Mutating a minibinder against an Archangium restriction endonuclease

Target, a restriction endonuclease from Archangium or one domain of it: MSRIGRGWGSGGGAVYVDGLSCLVECKHWREPVDFSPIAKFKVRVDRRPPAALGLMFSVKGFTEPALREAYAQPLRNVLLWDGRDVSLAVRGGMRAALGAKWRKAVEEAQVDYELKAEDFP

Starting minibinder, 91 residues: MYIEIHISITVDDDDDDKYPQITISKDDDDVDISLYDKNGEIYSDDEVKELLEYVGYRLETNGFDDFEDDPFFFMLVVGLLALDLVLDSPR

The predicted pose of the binder on its target:
Amino acid sequence: MSRIGRGWGSGGGAVYVDGLSCLVECKHWREPVDFSPIAKFKVRVDRRPPAALGLMFSVKGFTEPALREAYAQPLRNVLLWDGRDVSLAVRGGMRAALGAKWRKAVEEAQVDYELKAEDFP
Amino acid sequence: MYIEIHISITVDDDDDDKYPQITISKDDDDVDISLYDKNGEIYSDDEVKELLEYVGYRLETNGFDDFEDDPFFFMLVVGLLALDLVLDSPR
Repeated sequence: MSRIGRGWGSGGGAVYVDGLSCLVECKHWREPVDFSPIAKFKVRVDRRPPAALGLMFSVKGFTEPALREAYAQPLRNVLLWDGRDVSLAVRGGMRAALGAKWRKAVEEAQVDYELKAEDFP
Repeated sequence: MYIEIHISITVDDDDDDKYPQITISKDDDDVDISLYDKNGEIYSDDEVKELLEYVGYRLETNGFDDFEDDPFFFMLVVGLLALDLVLDSPR
């Protein structure tokens, strides 16, 4: 069975390789998540061979300073999701949701892209 | 194609404590999902099925208002999203 490229992408010729590892961390905190937990999570993601994708879901989202720092130091392989993103992904499908967030992270270094209804077919 | 997803949750701002965990793997057409409690003990396959069916029912009837009040529900919803991704991965 033939495999095509490792990683995420929306180009011609599917980009998955033989094997994908994904770490998912849910934060159910009383306050929005600051940058330090995000950076700690990225270290854990980067330690996994082969290169892995990290998804952090925070029910209360992320602080404004955390989002500014994430933009200034692009994480690329860690995508940030808040409760609204979860709601939209449940309604519209996780494949479309992930595709939209991944494209923004790769093309615009925006790992915290907030999903919109138009991101879903 | 082989996919492996590991899901964990932290509650009440305790970044070092891990509670229930979900693992999902797909090897070609073989999809497996395992749920572990905070002590590392595995739920039975029947219990996992019942929990995921309940979460789906709850999403259809109550919407998403419960995320902030129910960490386990929140994690299970994320588990459903991960499972959706795995099942919708055609290659």

The site had two parts. The binder's first strand paired through backbone hydrogen bonds with the target strand running from Leu20 toward His28. Its second helix lay against a mostly hydrophobic target surface including Cys26, Phe57, Val86, Val90, Met94 and Leu98. All structures and outcomes here were computed, and none was measured. Each mutant was built on the current lead, initially the starting design, and compared with it.

The mutant I5L, E68Q underperformed in silico. Binder Leu5 still touched target Cys22, but Gln68, being neutral, gave up the salt bridge to target Lys60 and rested on Val59. The pose shifted and binder Phe67 lost its hold on target His28 and Val86. Neither mutation could be blamed separately.

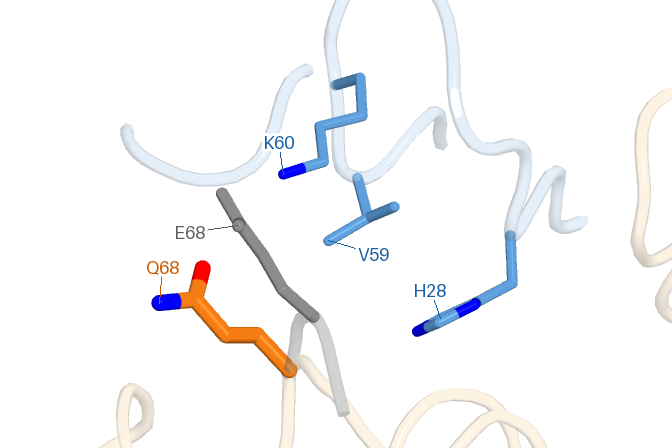
E68Q beside target His28, Val59 and Lys60, with the old side chain gray, the new one orange and target residues blue. These views use one predicted model apiece and draw its polar contacts as dashes; the discussion ignores those that don't recur across predictions.

Y2Q, E4R, V78Y was far inferior by the score. In the binder's strand, Gln2 no longer paired with target Leu20, and Arg4 lost the bond to Cys22 while leaning on Trp8. Helix residue Tyr78 added target Val86 to its contacts, but the pose moved. Frayed strand pairing was a plausible cause.

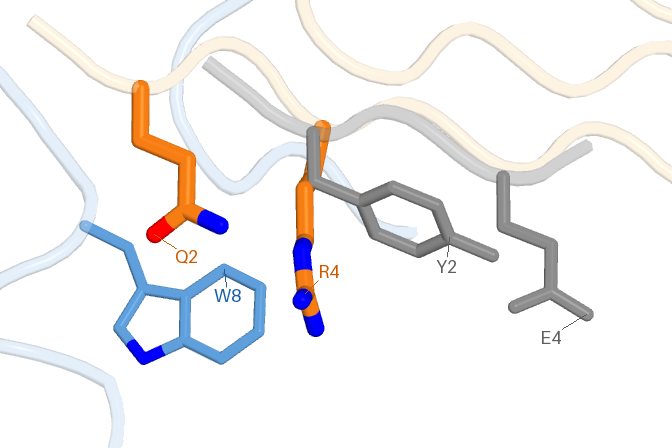
E4R and Y2Q near target Trp8, with the old binder laid onto the new pose.

I9H, F64Y, P90K gave a much poorer predicted binder. Binder His9 kept target Cys26 but lost His28, and Lys90 found no stable partner. Binder loop residue Phe64 had covered target Ser87, Val90 and Arg91, whereas Tyr64 only grazed Arg91. The pose shifted, perhaps because two hydrophobic contacts weakened together.

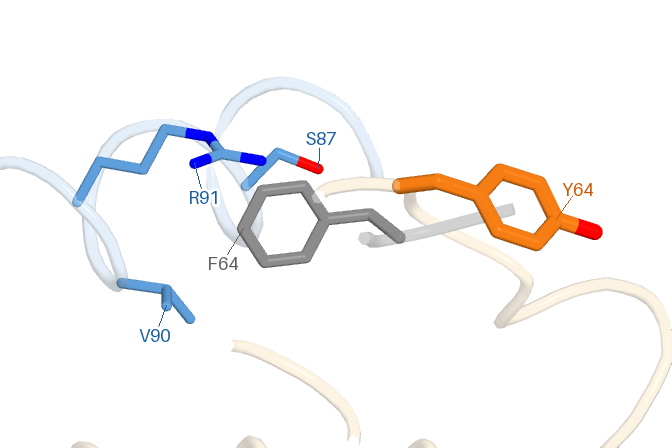
F64Y with target Ser87, Val90 and Arg91.

F64Q, F67W, P71T scored about level with the current lead, which stayed. Binder Gln64 hydrogen-bonded to target Ser87, Trp67 spread over Val86 and Ser87, and Thr71 hydrogen-bonded to His28. These gains may have offset the lost phenylalanine packing.

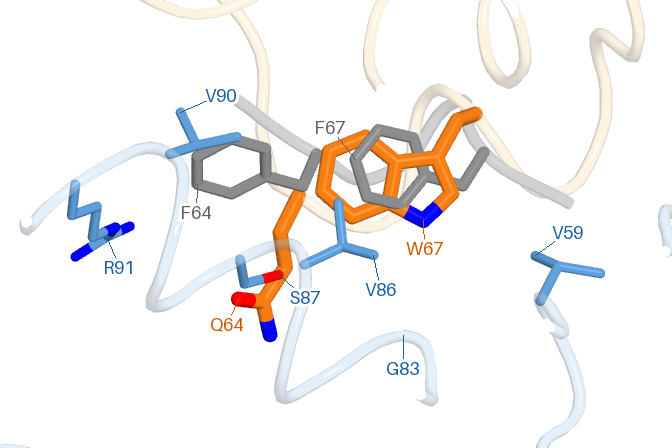
F67W and F64Q near target Val86, Ser87, Val90 and Arg91.

M1Y, L81W, P90Y underperformed badly in silico. At the binder's ends, Tyr1 touched target Asp18 and Tyr90 made no lasting contact. Binder Leu81 had sat against target Val86, Ala89, Val90 and Met94. The tryptophan kept only Met94 of these, reaching instead toward Leu55, Phe57, Leu98 and the target's own Trp81. Binder Asp84 also lost Met94, suggesting that the large ring disturbed the helix's fit.

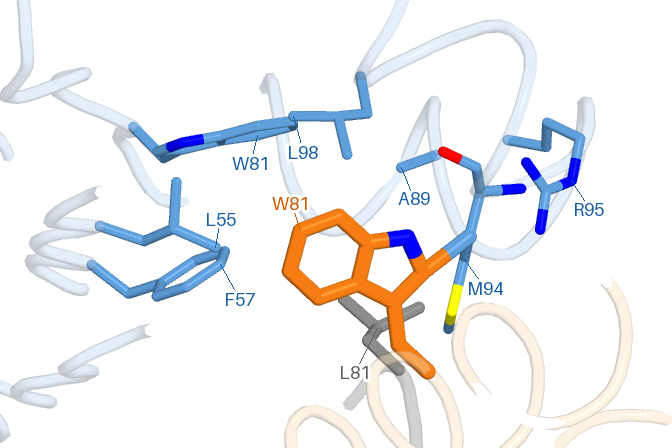
L81W among target Leu55, Phe57, Trp81, Met94 and Leu98.

With D28Y, L85I the score hardly moved, and neither mutation was kept. Binder position 28 stayed off the interface. Ile85 retained target Met94 and Leu98 while losing Arg95, so a similar aliphatic side chain appeared adequate there.

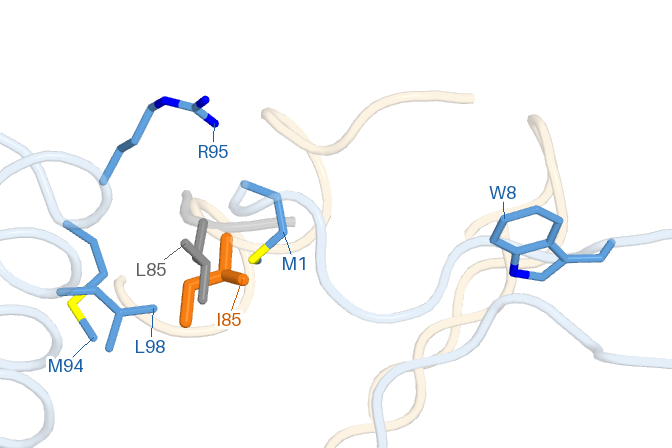
L85I against target Met94, Arg95 and Leu98.

D13G, P71A also left the current lead in place, performing about equally in silico. Binder Gly13 had no side chain to lay on target Trp29, while Ala71 touched His28 as proline had. The Trp29 contact seemed dispensable in this setting.

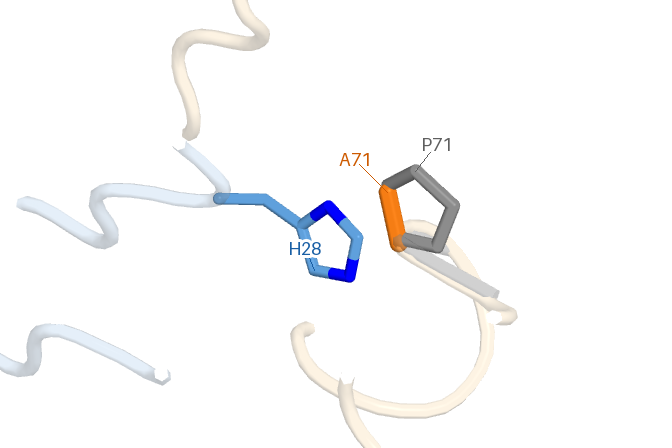
P71A next to target His28.

M1A, D14Y made no appreciable difference by the score and was set aside. Binder Met1 had only brushed target Val17 and Asp18, and Asp14 had brushed Trp29. Neither replacement held a contact, consistent with both positions being peripheral.

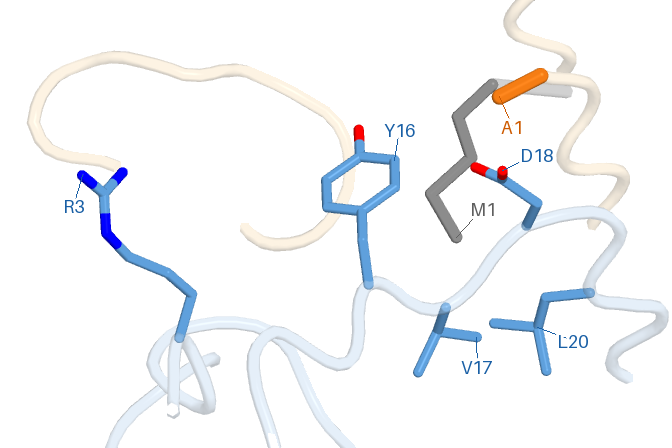
M1A near target Val17, Asp18 and Leu20.

The mutant S8H, E68M, P71N was a far poorer predicted binder. Binder His8 preserved the strand pairing and added a hydrogen bond to target Glu25. Met68 exchanged the Lys60 salt bridge for contact with Val59, and Asn71 stayed on His28. The pose shifted and binder Asp12 and Asp13 came away from target His28 and Trp29, though the contacts did not clearly explain so large a drop.

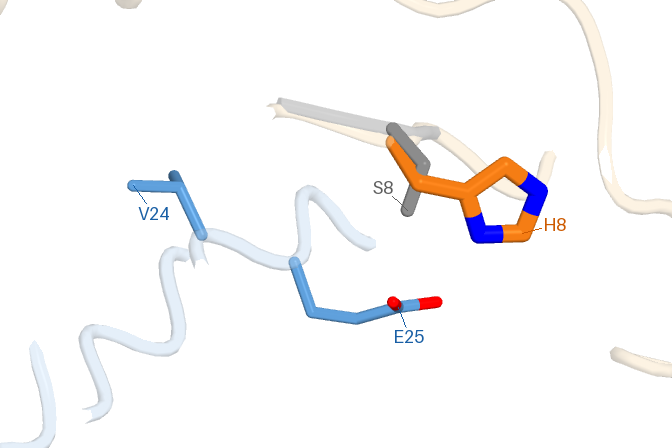
S8H beside target Val24 and Glu25.

F74L, L81M proved inferior by the score. Binder Phe74 had spanned target Cys26, His28, Phe57, Val59 and Val86, but the smaller leucine reached only His28 and Val59. Met81 traded target Val86 for Phe57, and binder Phe67 lost its contacts. Poorer filling of this broad patch may have contributed.

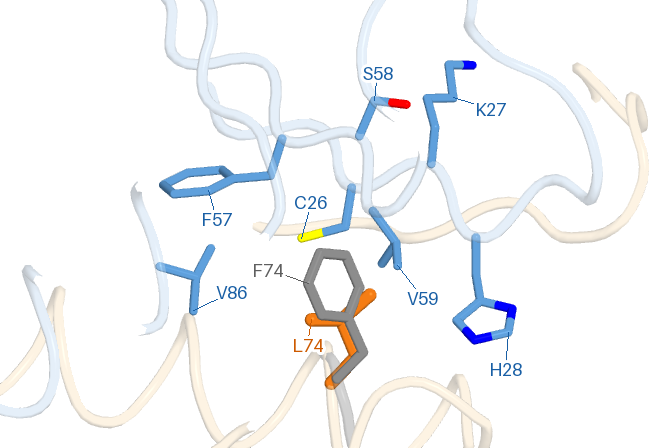
F74L with target Cys26, His28, Phe57, Val59 and Val86.

I5R, L59R underperformed by a wide margin in silico. Binder Arg59, in the first helix, gained a hydrogen bond to the backbone of target Val90. Arg5, however, abandoned target Cys22, binder Glu4 came unpaired from Leu20 and Cys22, and the pose changed. A long, charged side chain probably suited the nonpolar surface at Cys22 badly.

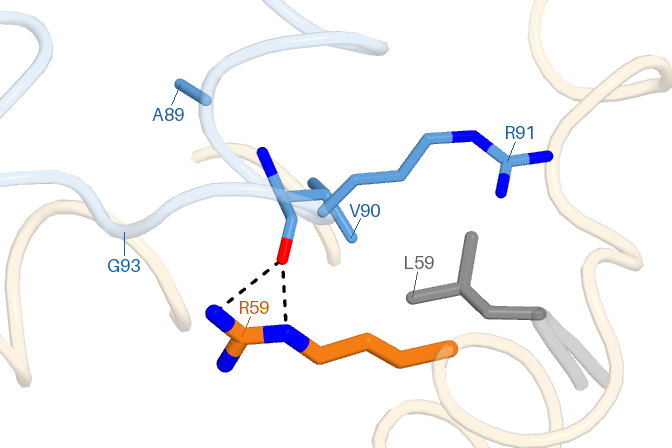
L59R near target Ala89, Val90 and Arg91.

L59Q, E68I, F74L yielded a poorer predicted binder. Binder Gln59 settled on target Val90, and Ile68 kept the backbone bond to His28 without the Lys60 salt bridge. Leu74 again reached only His28 and Val59, and binder Phe67 again let go. The repetition cast suspicion on F74L, although it was never tested alone.

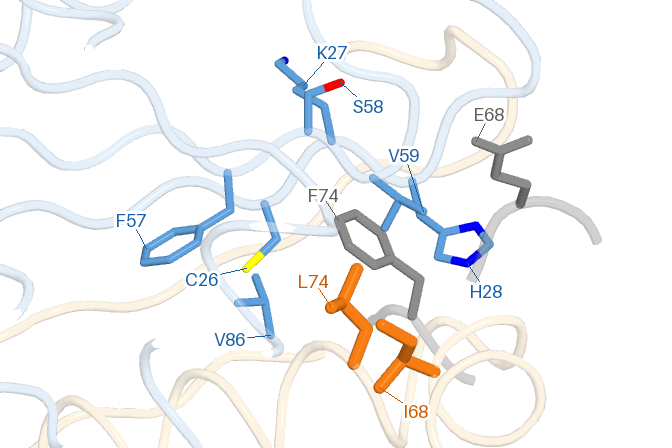
F74L and E68I near target Cys26, His28, Phe57 and Val59.

D14S, F67L, F74H was roughly equivalent by the score and was not adopted. Binder Ser14 stayed marginal, and Leu67 kept its backbone bond to target His28 but lost Val86. His74 lost Phe57 and Val86 yet, unlike leucine, still reached Cys26. A flat ring may therefore have preserved enough of the fit.

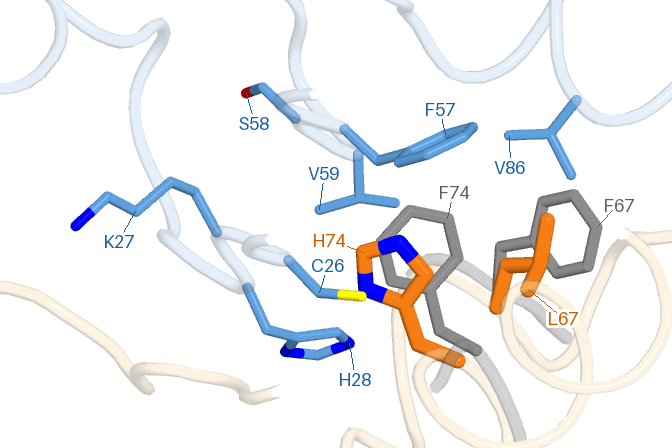
F74H and F67L around target Cys26, His28, Phe57 and Val86.

The mutant E4Q, I7F underperformed in silico. Binder Phe7 touched target Cys26 as well as Val24, but the pose shifted, and binder Tyr2, Gln4 and His6 lost backbone bonds to Leu20 or Cys22. Since glutamine has the same backbone as glutamate, the bulky ring may have pried the strands apart, though the pair of mutations left this unresolved.

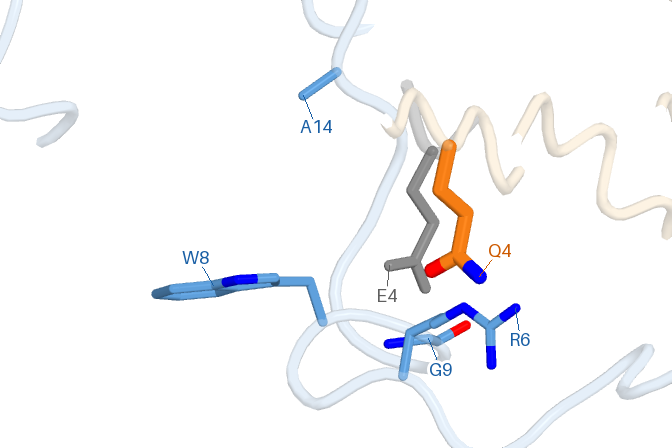
E4Q near target Arg6, Trp8 and Ala14, with the old binder laid onto the new pose.

I3A, F74Y, L85S came out inferior by the score. Binder Ala3 scarcely reached target Leu20, and Tyr74 made the same reduced contacts that histidine had. Ser85 formed a backbone hydrogen bond with target Arg95 but gave up Met94 and Leu98. Because histidine had been tolerated at 74, the shortened side chains at 3 and 85 seemed the likelier cost.

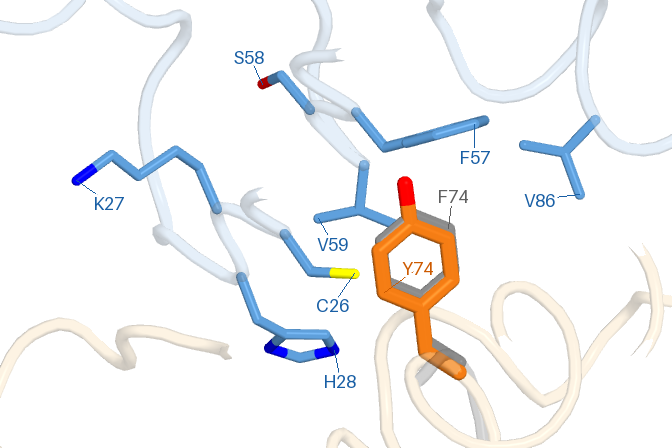
F74Y with target Cys26, His28, Phe57 and Val59.

M75F, A82M outperformed the current lead in silico and replaced it. Binder position 75 only grazed target Cys26 with either residue. Ala82 had made no stable contact, whereas the longer, flexible Met82 reached target Val24 and Leu55. Filling that hydrophobic space plausibly outweighed the loss of binder Asp84's hydrogen bond to target Met94, although the two mutations were not separated.

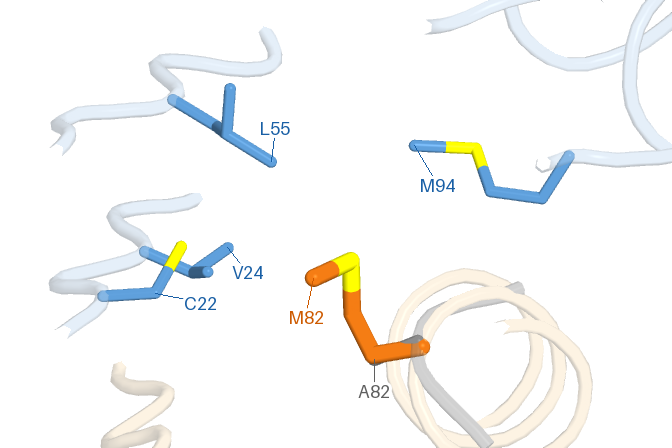
A82M among target Cys22, Val24, Leu55 and Met94.

Built on that design, D65E, P71R was a poorer predicted binder. Binder Glu65 made no lasting contact, and Arg71 lay on target His28 as proline had. Binder Asp12 lost its backbone bond to His28 and took over the Trp29 contact from Asp13. These small changes offered no clear explanation.

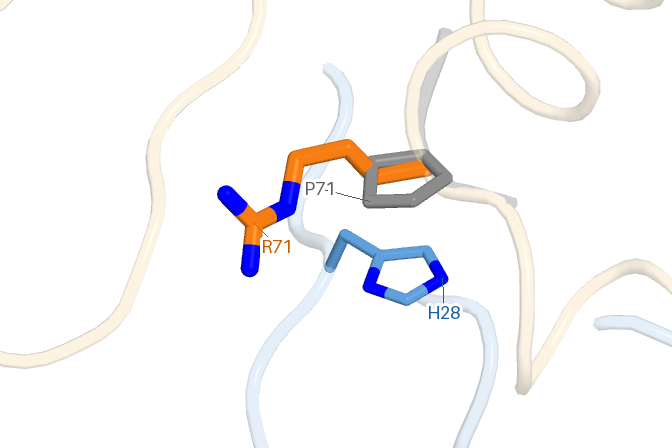
P71R next to target His28.

D13P, E68A, P71H was superior by the score and became the current lead, retaining M75F and A82M. Binder Pro13 lay on target Trp29 but lost the hydrogen bond Asp13 had made to Arg30. Ala68 kept the backbone bond to His28, and had no Lys60 salt bridge to lose, since the preceding lead already lacked it. His71 rested on His28. Binder Thr10 gained a backbone bond to Trp29, while Asp12 and Phe67 lost polar contacts. The loops may have settled more favorably, but no single mutation could be credited.

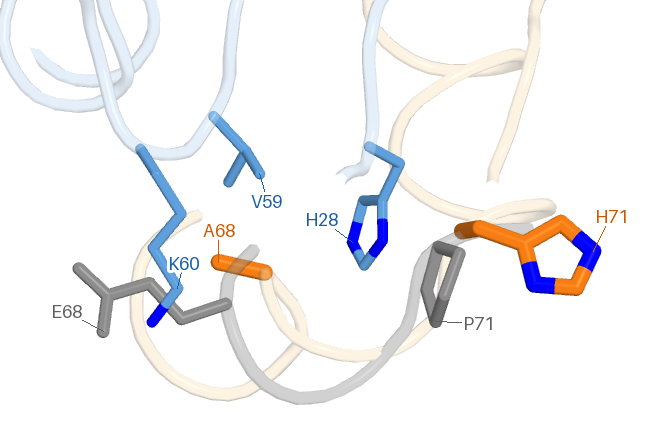
E68A and P71H near target His28, Val59 and Lys60.

E4N, L59R, L81M underperformed that lead in silico. Binder Asn4 maintained the strand pairing, Arg59 drew back from target Val90, and Met81 added Phe57 to the leucine's contacts. Binder Phe64 left target Val86 and Ser87 as Phe67 moved onto them, and Ala68 lost its bond to His28. Both L59R and L81M had appeared in earlier inferior mutants, so the cause remained ambiguous.

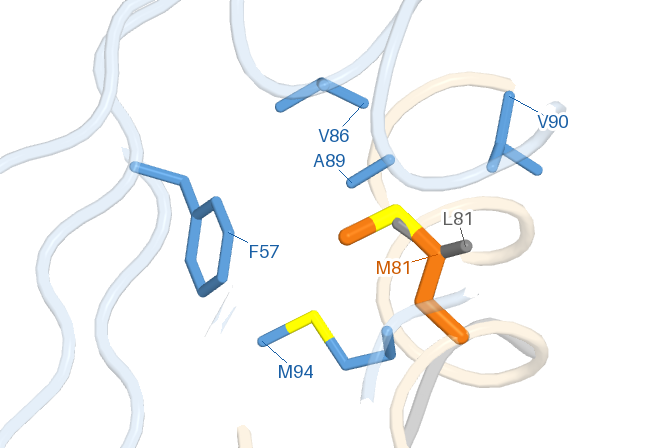
L81M with target Phe57, Ala89, Val90 and Met94.

The best design overall carried D13P, E68A, P71H, M75F and A82M. It was a better predicted binder than the starting design, and its interface was modelled with confidence.

Final sequence: MYIEIHISITVDPDDDDKYPQITISKDDDDVDISLYDKNGEIYSDDEVKELLEYVGYRLETNGFDDFADDHFFFFLVVGLLMLDLVLDSPR

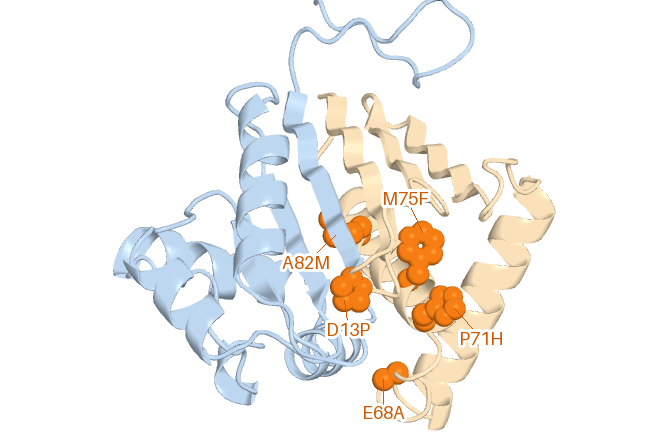
The whole final complex, with the target pale blue, the binder pale orange and side chains that differ from the start as orange spheres.

The predictions favored, first, an intact strand pairing, with binder positions 2, 4, 6, 8 and 10 bonded to the target backbone from Leu20 to Trp29. Between them, isoleucines at 5, 7 and 9 covered target Cys22, Val24 and Cys26. Mutants placing charged, polar or aromatic residues at those three positions shifted the pose and scored lower, always alongside other mutations.

Second, the predictions favored hydrophobic side chains of matched size along the binder's second helix. That meant a ring at 74 over target Cys26, His28 and Val59, valine at 78 against Cys26 and Phe57, and leucine at 81 against Ala89, Val90 and Met94. It also meant methionine at 82 reaching Val24 and Leu55, and leucine or isoleucine at 85 on Met94 and Leu98. The binder's loops accepted more variety, with Pro13 and Ala68, together with His71 in the helix, meeting target Trp29 and His28 in the best design.

The choices to avoid, on this computed evidence, were leucine at binder position 74, larger residues at 78 or 81, methionine at 81, serine at 85 and arginine at 59, though each was seen only in combination. Added hydrogen bonds did not rescue mutants whose strand pairing or overall pose had been disturbed.